# Side-chain edits in a minibinder against bacterial endonuclease IV

## The starting design

The starting design was a 64-residue minibinder modelled against bacterial endonuclease IV, a DNA repair enzyme.

Target sequence: MLLGSHVSMSGKKMLEGSAIEAHEYGETTFMIYTGAPQNTRRKSIEDLNITKGHEVMEKYGLSNIVVHAPYIINIANTTKPETFNLGVDFLQQEIERTQAIGAKDIVLHPGAHVGAGVDAGINKIIEGLNEVLTNDNNVRIALETMAGKGTEIGSLV

Starting binder sequence: GIRPSVAYDDNGDLLTIEPDLELKNYKDPDPNIEYYKVLDKNGKLVAVAEFDEKTKKLKITEIK

Predicted complex (target, then binder):
């Protein structure tokens, strides 16, 4: 059984720093944002310092990484197509970063249905996930609720 | 944060972590420790986790 927390991924060290921080807490896995959690600005994959991050993980017996999508993404929005389309586009890119990092799991708050009702919001989330999953990814998408409980949605690609 | 937020079982499946606010299974809980429940996909308790505020360390204990 593995246990971890949310660690930082920033500066020049990126994933290396994340793995060091997880080790300092006595953890065996960890969760990250791939950049600042309040925006969608991300470094290119070659700047994530993945090789050094993996070396630290192997040294200290860390395994499995979870990526958390930034919480400003809203794929439940039925009233603003631009917000939905930007969310889908970012989530596709975030899955590419997740795969490059060697993580198989991404956690997503799907967003608020913005007054359109729960059923309409759920249908919009399904539409967005279908667009993301059909782009040939093998990352599991876990939906997180307000109570902090995750729902796993796997992709069999 | 250093609070527990991610757990995996031995099969590589994600588990749910939530704070244990009721502490029913603890006779004399330590005020310096935050207690957590670790649940499987069916809501079954499979482990407990602890965050020690003094040491800043996480600990997990499997329920067998």
């Amino acid at each position: 059984m593995l246990l971890g927390s949310h660690v930082s991924m920033s500066g020049k060290k990126m994933l290396e720093g994340s793995a060091i921080e997880a080790h300092e807490y006595g953890e065996t896995t960890f969760m990250i944002y791939t950049g600042a959690p309040q925006n969608t600005r991300r470094k290119s994959i070659e700047d994530l310092n993945i090789t050094k991050g993996h070396e630290v993980m192997e040294k200290y017996g860390l395994s499995n990484i979870v990526v958390h999508a930034p919480y400003i993404i809203n794929i439940a929005n039925t009233t603003k197509p631009e917000t939905f389309n930007l969310g889908v586009d970012f989530l596709q890119q975030e899955i590419e970063r997740t795969q490059a990092i060697g993580a198989k799991d991404i956690v997503l708050h799907p967003g608020a249905h913005v007054g359109a009702g729960v059923d309409a919001g759920i249908n919009k989330i399904i539409e967005g996930l279908n667009e993301v999953l059909t782009n040939d990814n093998n990352v599991r998408i876990a939906l997180e609720t307000m109570a902090g409980k995750g729902t796993e949605i796997g992709s069999l690609v | 944060g250093i609070r527990p937020s991610v757990a995996y079982d031995d099969n590589g499946d994600l588990l749910t972590i939530e704070p244990d606010l009721e502490l029913k299974n603890y006779k004399d809980p330590d005020p310096n420790i935050e207690y957590y429940k670790v649940l499987d996909k069916n809501g079954k308790l499979v482990a407990v986790a602890e965050f020690d505020e003094k040491t800043k360390k996480l600990k997990i204990t499997e329920i067998k």

All structures and outcomes described here were computed, and none was tested by experiment.

The binder's first strand lay along the target's N-terminal strand, with backbone hydrogen bonds from binder S5 and V6 to target G4 and from binder Y8 to target L2. Binder V6 sat against target G4, T29, F30, M31 and V66, while Y8 rested on target L2, T29, N64, V66 and D105 and hydrogen-bonded to D105. In the following loop, binder D13 formed a salt bridge with target R140. Binder L15, A47, A49, I60 and E62 gathered around target M1 and L3, and binder I2, K57 and L58 met the target stretch from E24 to E27.

Each step edited the best design so far, called the current lead, and was compared with it. Edit names always refer to binder residues.

## Around the target's N-terminal segment

Step 1, A47Q, was expected to reduce affinity sharply. The alanine, on binder strand 4, had lain against target M1, and the variant could not be placed on the target with confidence. A longer, polar side chain may fit poorly beside that methionine.

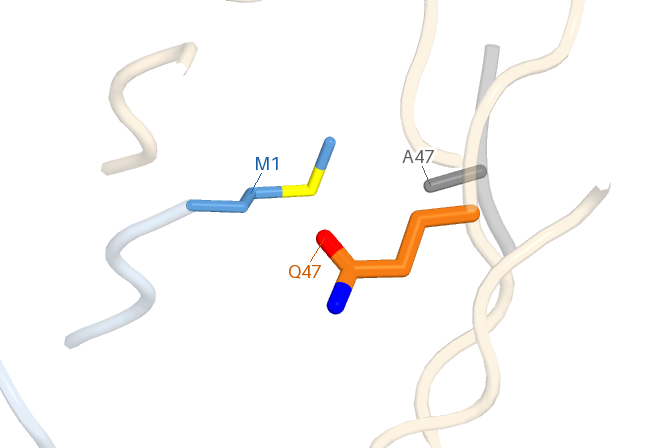
A47Q beside target M1, with the old side chain in gray, the new one in orange and the target in blue. Dashes in these pictures mark polar contacts in a single prediction; the description keeps to bonds found in a majority of the models.

In step 2, I17Q+L58K brought a large predicted loss of affinity. Binder I17, on strand 2, had only grazed target L3, whereas L58, on strand 5, had rested on target G4 and E27. No reliable pose emerged. Both edits traded a hydrophobic side chain for a polar one, and either could have been responsible.

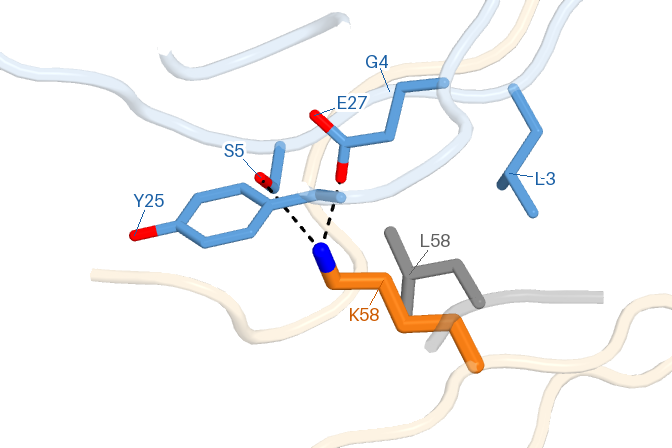
L58K with target L3, G4, S5, Y25 and E27.

P4N+D13W, in step 3, was also expected to weaken binding greatly. Binder P4 had made marginal contact with target L3, G4 and S5, and D13 had paired with target R140. The variant's placement was uncertain. Losing the proline's rigidity or replacing the acid with a bulky ring could each have disturbed a loop.

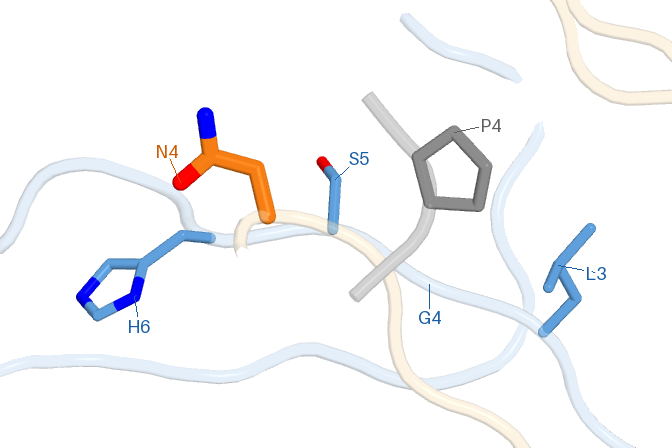
P4N near target L3, G4, S5 and H6, with the variant laid onto the earlier pose.

Step 4 combined V6I+Y8L and lowered the expected affinity. Both positions lay on the binder strand paired with target L2 and G4. Isoleucine added bulk at the site lined by target F30, M31 and V66, and leucine lacked the hydroxyl available to target D105. Without a trustworthy pose, the loss could not be traced to either.

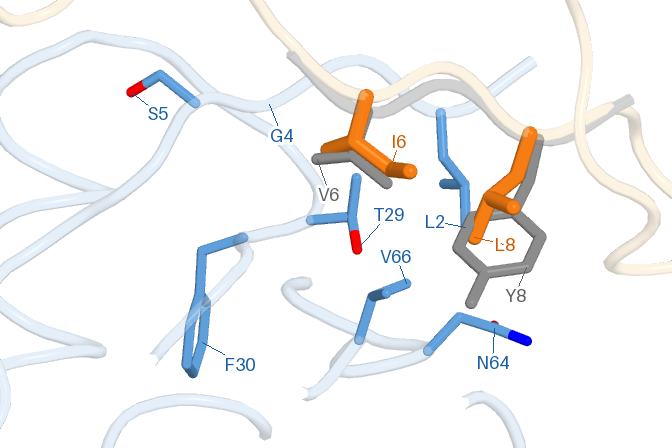
V6I+Y8L with target L2, G4, T29, F30, N64 and V66.

With G1R, in step 5, affinity was expected to rise substantially, and the variant became the current lead. The glycine's backbone had hydrogen-bonded to target S5 and H6, but the arginine held no stable contact with the target. Binder S5 gave up its hydrogen bond to the target H6 backbone and settled against target S5. These changes did not explain the gain.

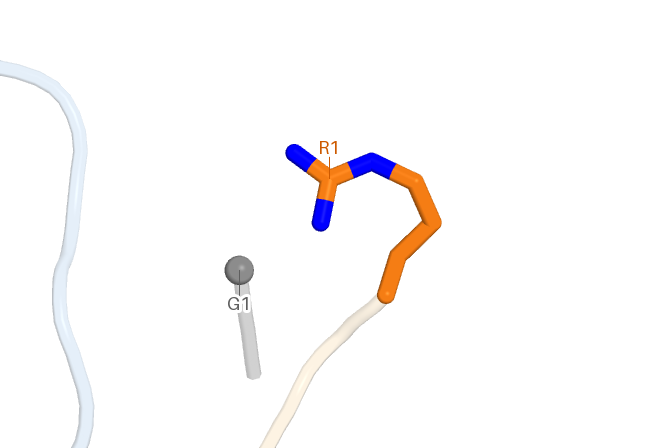
G1R, with the old binder laid onto the new pose and no target residue near enough to draw.

## Binder strands 1 and 5

Step 6, Y8A+L58Q, was predicted to reduce affinity markedly. A8 kept the backbone bond and packing with target L2 but no longer reached target T29, N64, V66 or D105. Q58 touched target L3 and hydrogen-bonded to E27, yet lacked the leucine's contacts with target G4 and S5 and its backbone bond to Y25. New hydrogen bonds, including one from binder G12 to target N64, apparently did not make up for the thinner packing at the two sites.

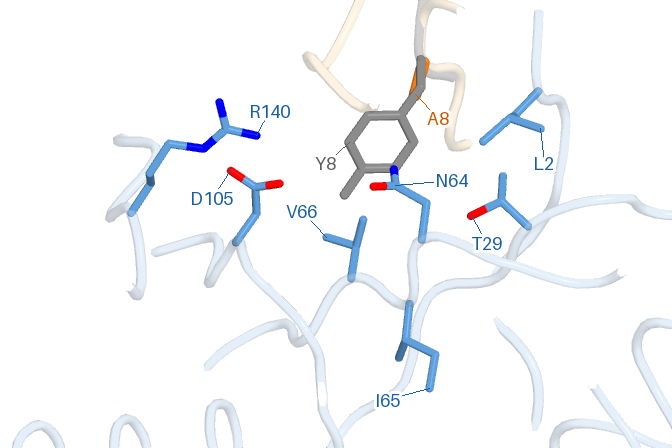
Y8A with target L2, T29, N64, V66 and D105.

Y8I alone, in step 7, left the expected affinity essentially unchanged and was not kept. Isoleucine preserved the backbone bond to target L2 and the packing on L2, T29 and N64, while contact with V66 and D105 disappeared. Binder L58 picked up target L3. The tyrosine's ring and its hydrogen bond to D105 therefore seemed dispensable.

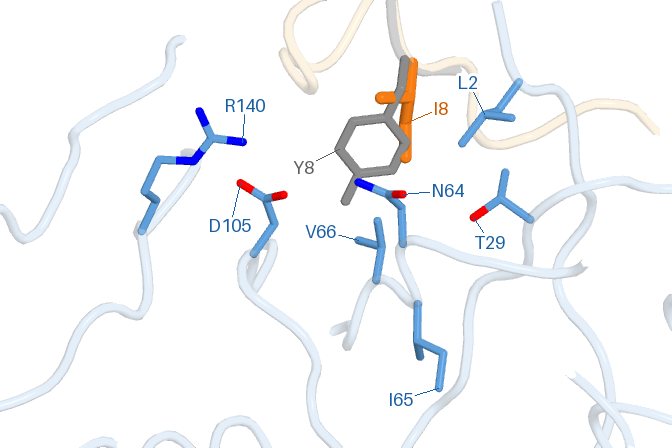
Y8I with target L2, T29, N64, V66 and D105.

A steep fall in affinity was predicted for V6M+I60L in step 8. M6 touched the same target residues as the valine, and L60 still lay on target M1 and L3. Binder V46 lost target M1, and binder S5 returned from target S5 to the H6 backbone. Such small shifts hardly accounted for the result, although both edits removed β-branched residues, which generally favor strands.

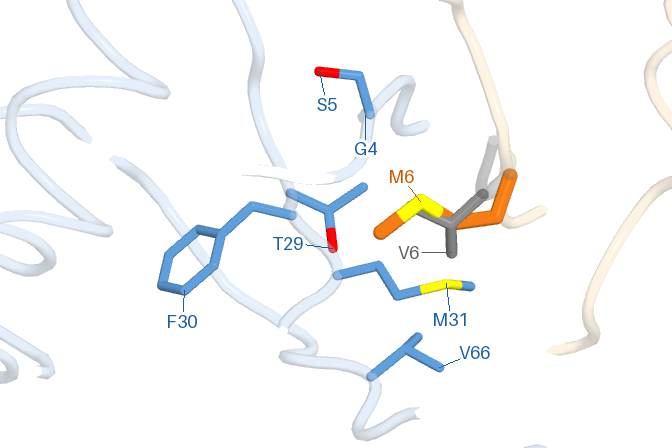
V6M with target G4, T29, F30, M31 and V66.

Step 9, K56F, was expected to reduce affinity considerably. The lysine, on binder strand 5, had only brushed target E24 and Y25, and the phenylalanine only brushed Y25. The contacts offered no explanation for a loss this large.

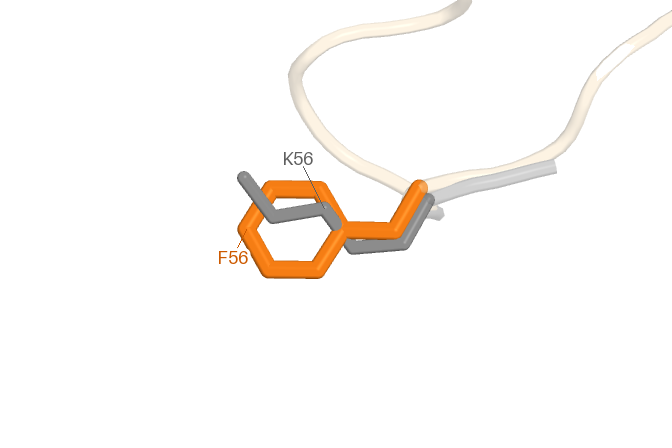
K56F, with no target residue near enough to draw.

In step 10, I2P+K56L was expected to enhance affinity, and it became the current lead. P2 rested on target Y25 as the isoleucine had, and L56 remained at the fringe of target E24 and Y25. Binder L58 gained target L3, and binder S5 exchanged its packing on target S5 for the hydrogen bond to the H6 backbone. Proline may have steadied the binder's N-terminal loop, but the two edits were not separated.

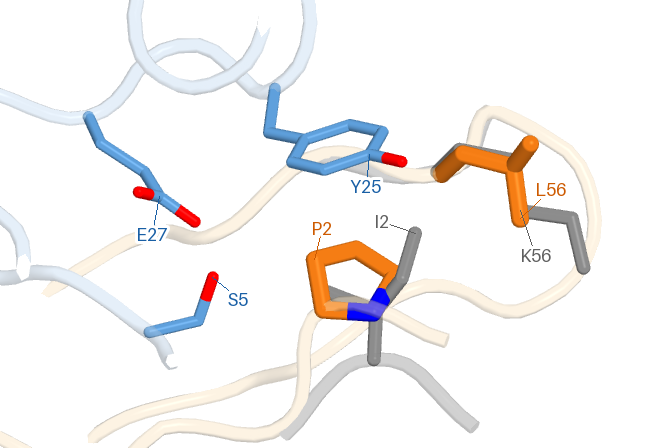
I2P+K56L with target S5, Y25 and E27.

## The paired strand and its neighbours

R3N+V46M, in step 11, reduced the predicted affinity. Binder position 3 stayed in faint contact with target G4, S5 and H6. On strand 4, M46 scarcely reached target M1, against which the valine had packed, and binder L58 lost target L3 and G4. Looser packing around the target's N-terminal segment was a plausible cause.

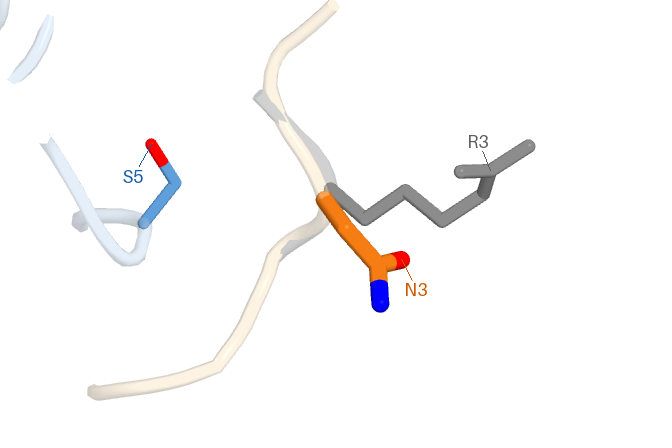
R3N near target S5.

Step 12, Y8L+L58I, was expected to enhance affinity and was carried forward as the current lead. L8 kept the backbone bond to target L2 and the packing on L2, T29 and N64, giving up V66 and D105. I58 retained target L3, G4 and E27 and the backbone bond to Y25, while binder V6 lost target T29. With no contact added, a better-fitting shape was one possible explanation. Since Y8L had also appeared in step 4, its effect seemed to depend on the surrounding edits.

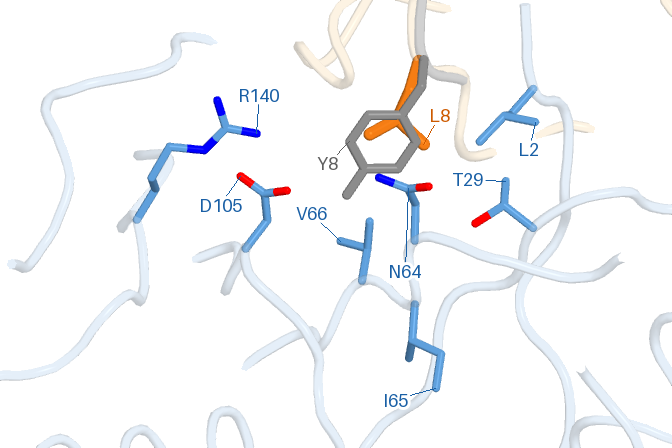
Y8L with target L2, T29, N64, V66 and D105.

For S5T, in step 13, the expected affinity held about level, and the current lead stood. Threonine reproduced the serine's backbone bond to target G4 and its hydrogen bond to the H6 backbone. Either small hydroxyl side chain appeared to serve.

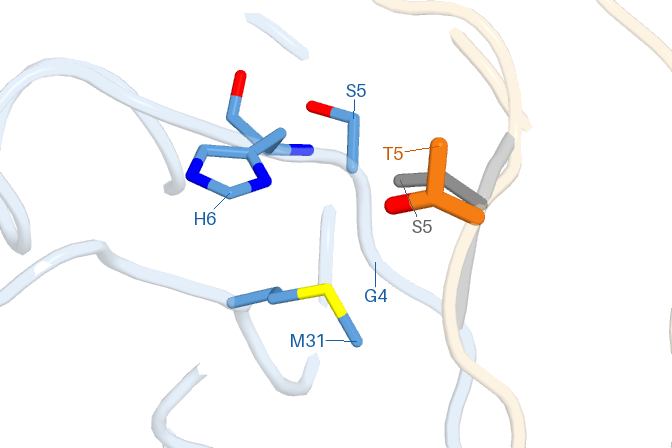
S5T with target G4, S5, H6 and M31.

Step 14, V6K, was expected to reduce affinity severely. The backbone bond to target G4 survived, but the lysine packed only on target M31, losing G4, F30 and V66. A long, charged side chain was probably ill suited to this largely nonpolar site, and backbone pairing alone did not preserve the predicted affinity.

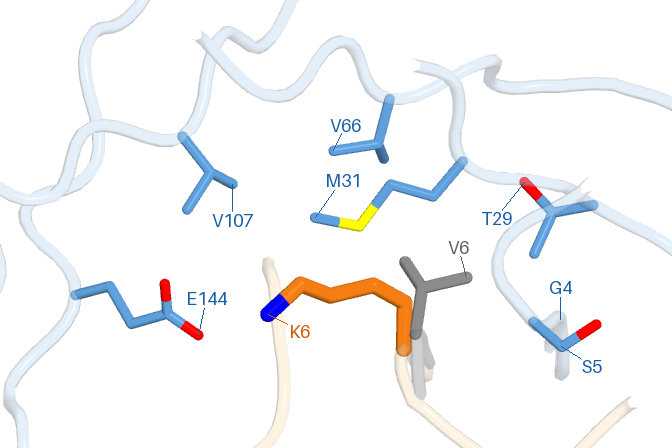
V6K with target G4, T29, M31, V66 and V107.

## Contacts near target Y25, M1 and R140

Affinity was predicted to drop heavily with L56H+K57E in step 15. Binder K57 had lain against target Y25 and hydrogen-bonded to the E24 backbone, and neither new residue kept a lasting target contact. Binder L8 lost its packing on target L2, binder G12 its bond to target R140, and binder V46 its contact with target M1. New contacts, such as binder L14 on target V66, suggested a shifted pose. A glutamate near target E24 and E27 may have been repelled, though its effect was not isolated.

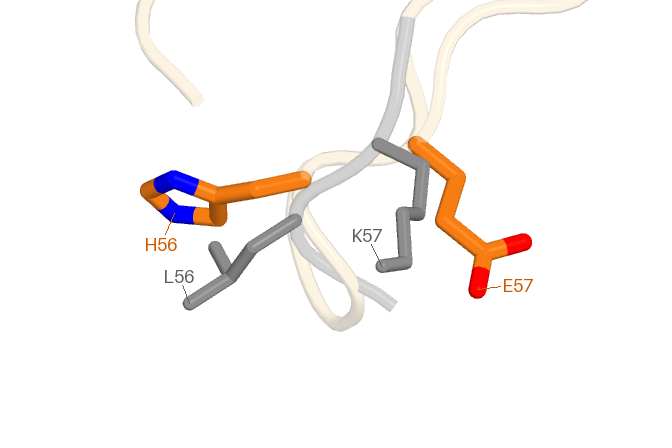
L56H+K57E, with the old binder laid onto the new pose and no target residue near enough to draw.

E62Y, in step 16, carried a large expected reduction in affinity. The tyrosine still lay on target M1, but binder V46, A49 and K57 lost their packing on target M1, L3 and Y25, respectively. The bulky ring may have nudged the binder out of its fit.

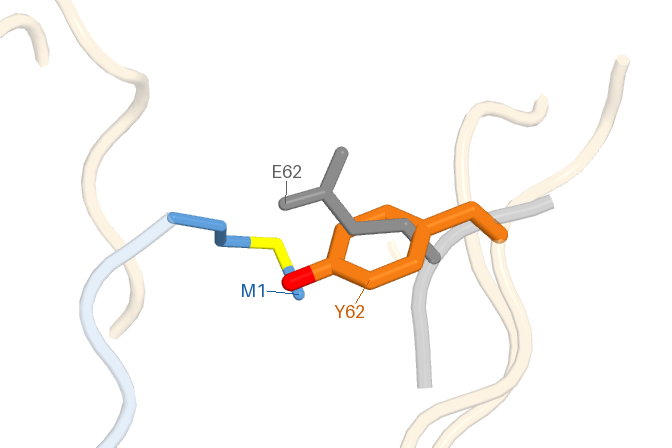
E62Y beside target M1.

Step 17, L8I+D13N, made no appreciable difference to the expected affinity and was not adopted. I8 matched the leucine's contacts, and N13 replaced the salt bridge to target R140 with a hydrogen bond. Binder V6 regained target T29, while binder V46 lost target M1. A neutral partner for R140 thus seemed acceptable, at least alongside I8.

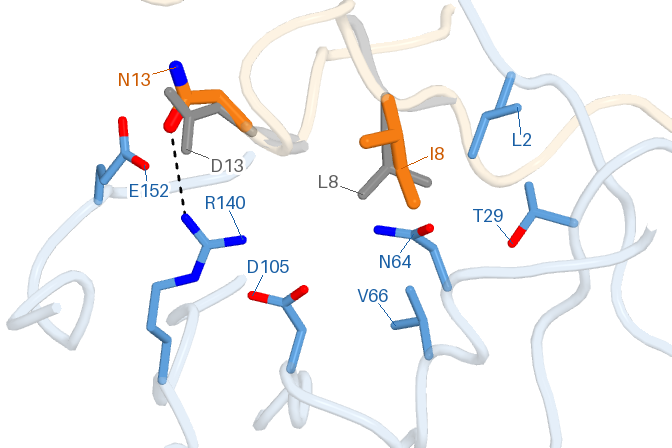
L8I+D13N with target L2, T29, N64, D105 and R140.

In step 18, P2E+V6A was expected to reduce affinity strongly. E2 lay on target H6 instead of Y25, and A6 kept its backbone bond to target G4 but packed only on M31. Binder R1 gained contacts with target S5 and Y25 and a salt bridge to E27, whereas binder K57 lost target E24 and Y25 and binder A49 lost target L3. Alanine may have underfilled the valine's site, although P2E could also have contributed.

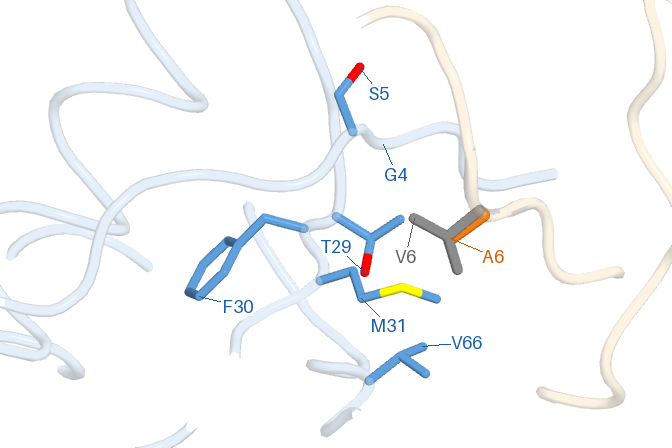
V6A with target G4, T29, F30, M31 and V66.

## The resulting design

The best design came from step 12 and carried G1R+I2P+Y8L+K56L+L58I. Its interface was modelled with confidence, and its affinity was expected to be far higher than that of the starting design.

Final binder sequence: RPRPSVALDDNGDLLTIEPDLELKNYKDPDPNIEYYKVLDKNGKLVAVAEFDEKTLKIKITEIK

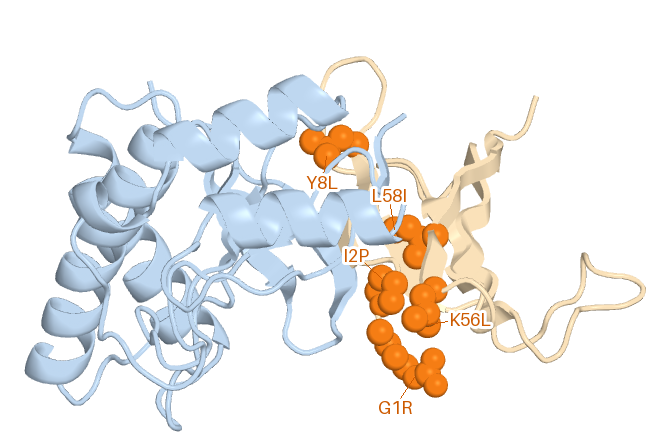
The whole final complex, with the target in pale blue, the binder in pale orange and the side chains that differ from the start as orange spheres.

## What the target favored

The predictions favored a binder strand paired with target L2 and G4 through positions 5, 6 and 8. Position 5 accepted serine or threonine. At position 6, valine suited the site formed by target F30, M31 and V66: lysine was strongly disfavored, and isoleucine, methionine and alanine each appeared only in paired edits that lowered predicted affinity. Position 8 accepted leucine or isoleucine against target L2, T29 and N64, without needing a hydrogen bond to D105.

Around target M1 and L3, the predictions favored keeping binder V46, A47, A49, I60 and E62, and avoiding glutamine at 47 or tyrosine at 62. Toward target E24, Y25 and E27, they favored P2, K57 and an aliphatic residue at 58, though each was changed only in pairs, and they disfavored phenylalanine at 56. Aspartate or asparagine at 13 could partner target R140. Arginine was favored over glycine at position 1 for reasons the contacts did not reveal. Overall, the predictions favored intact backbone pairing and compact nonpolar packing, and new polar contacts did not rescue variants that lost that packing.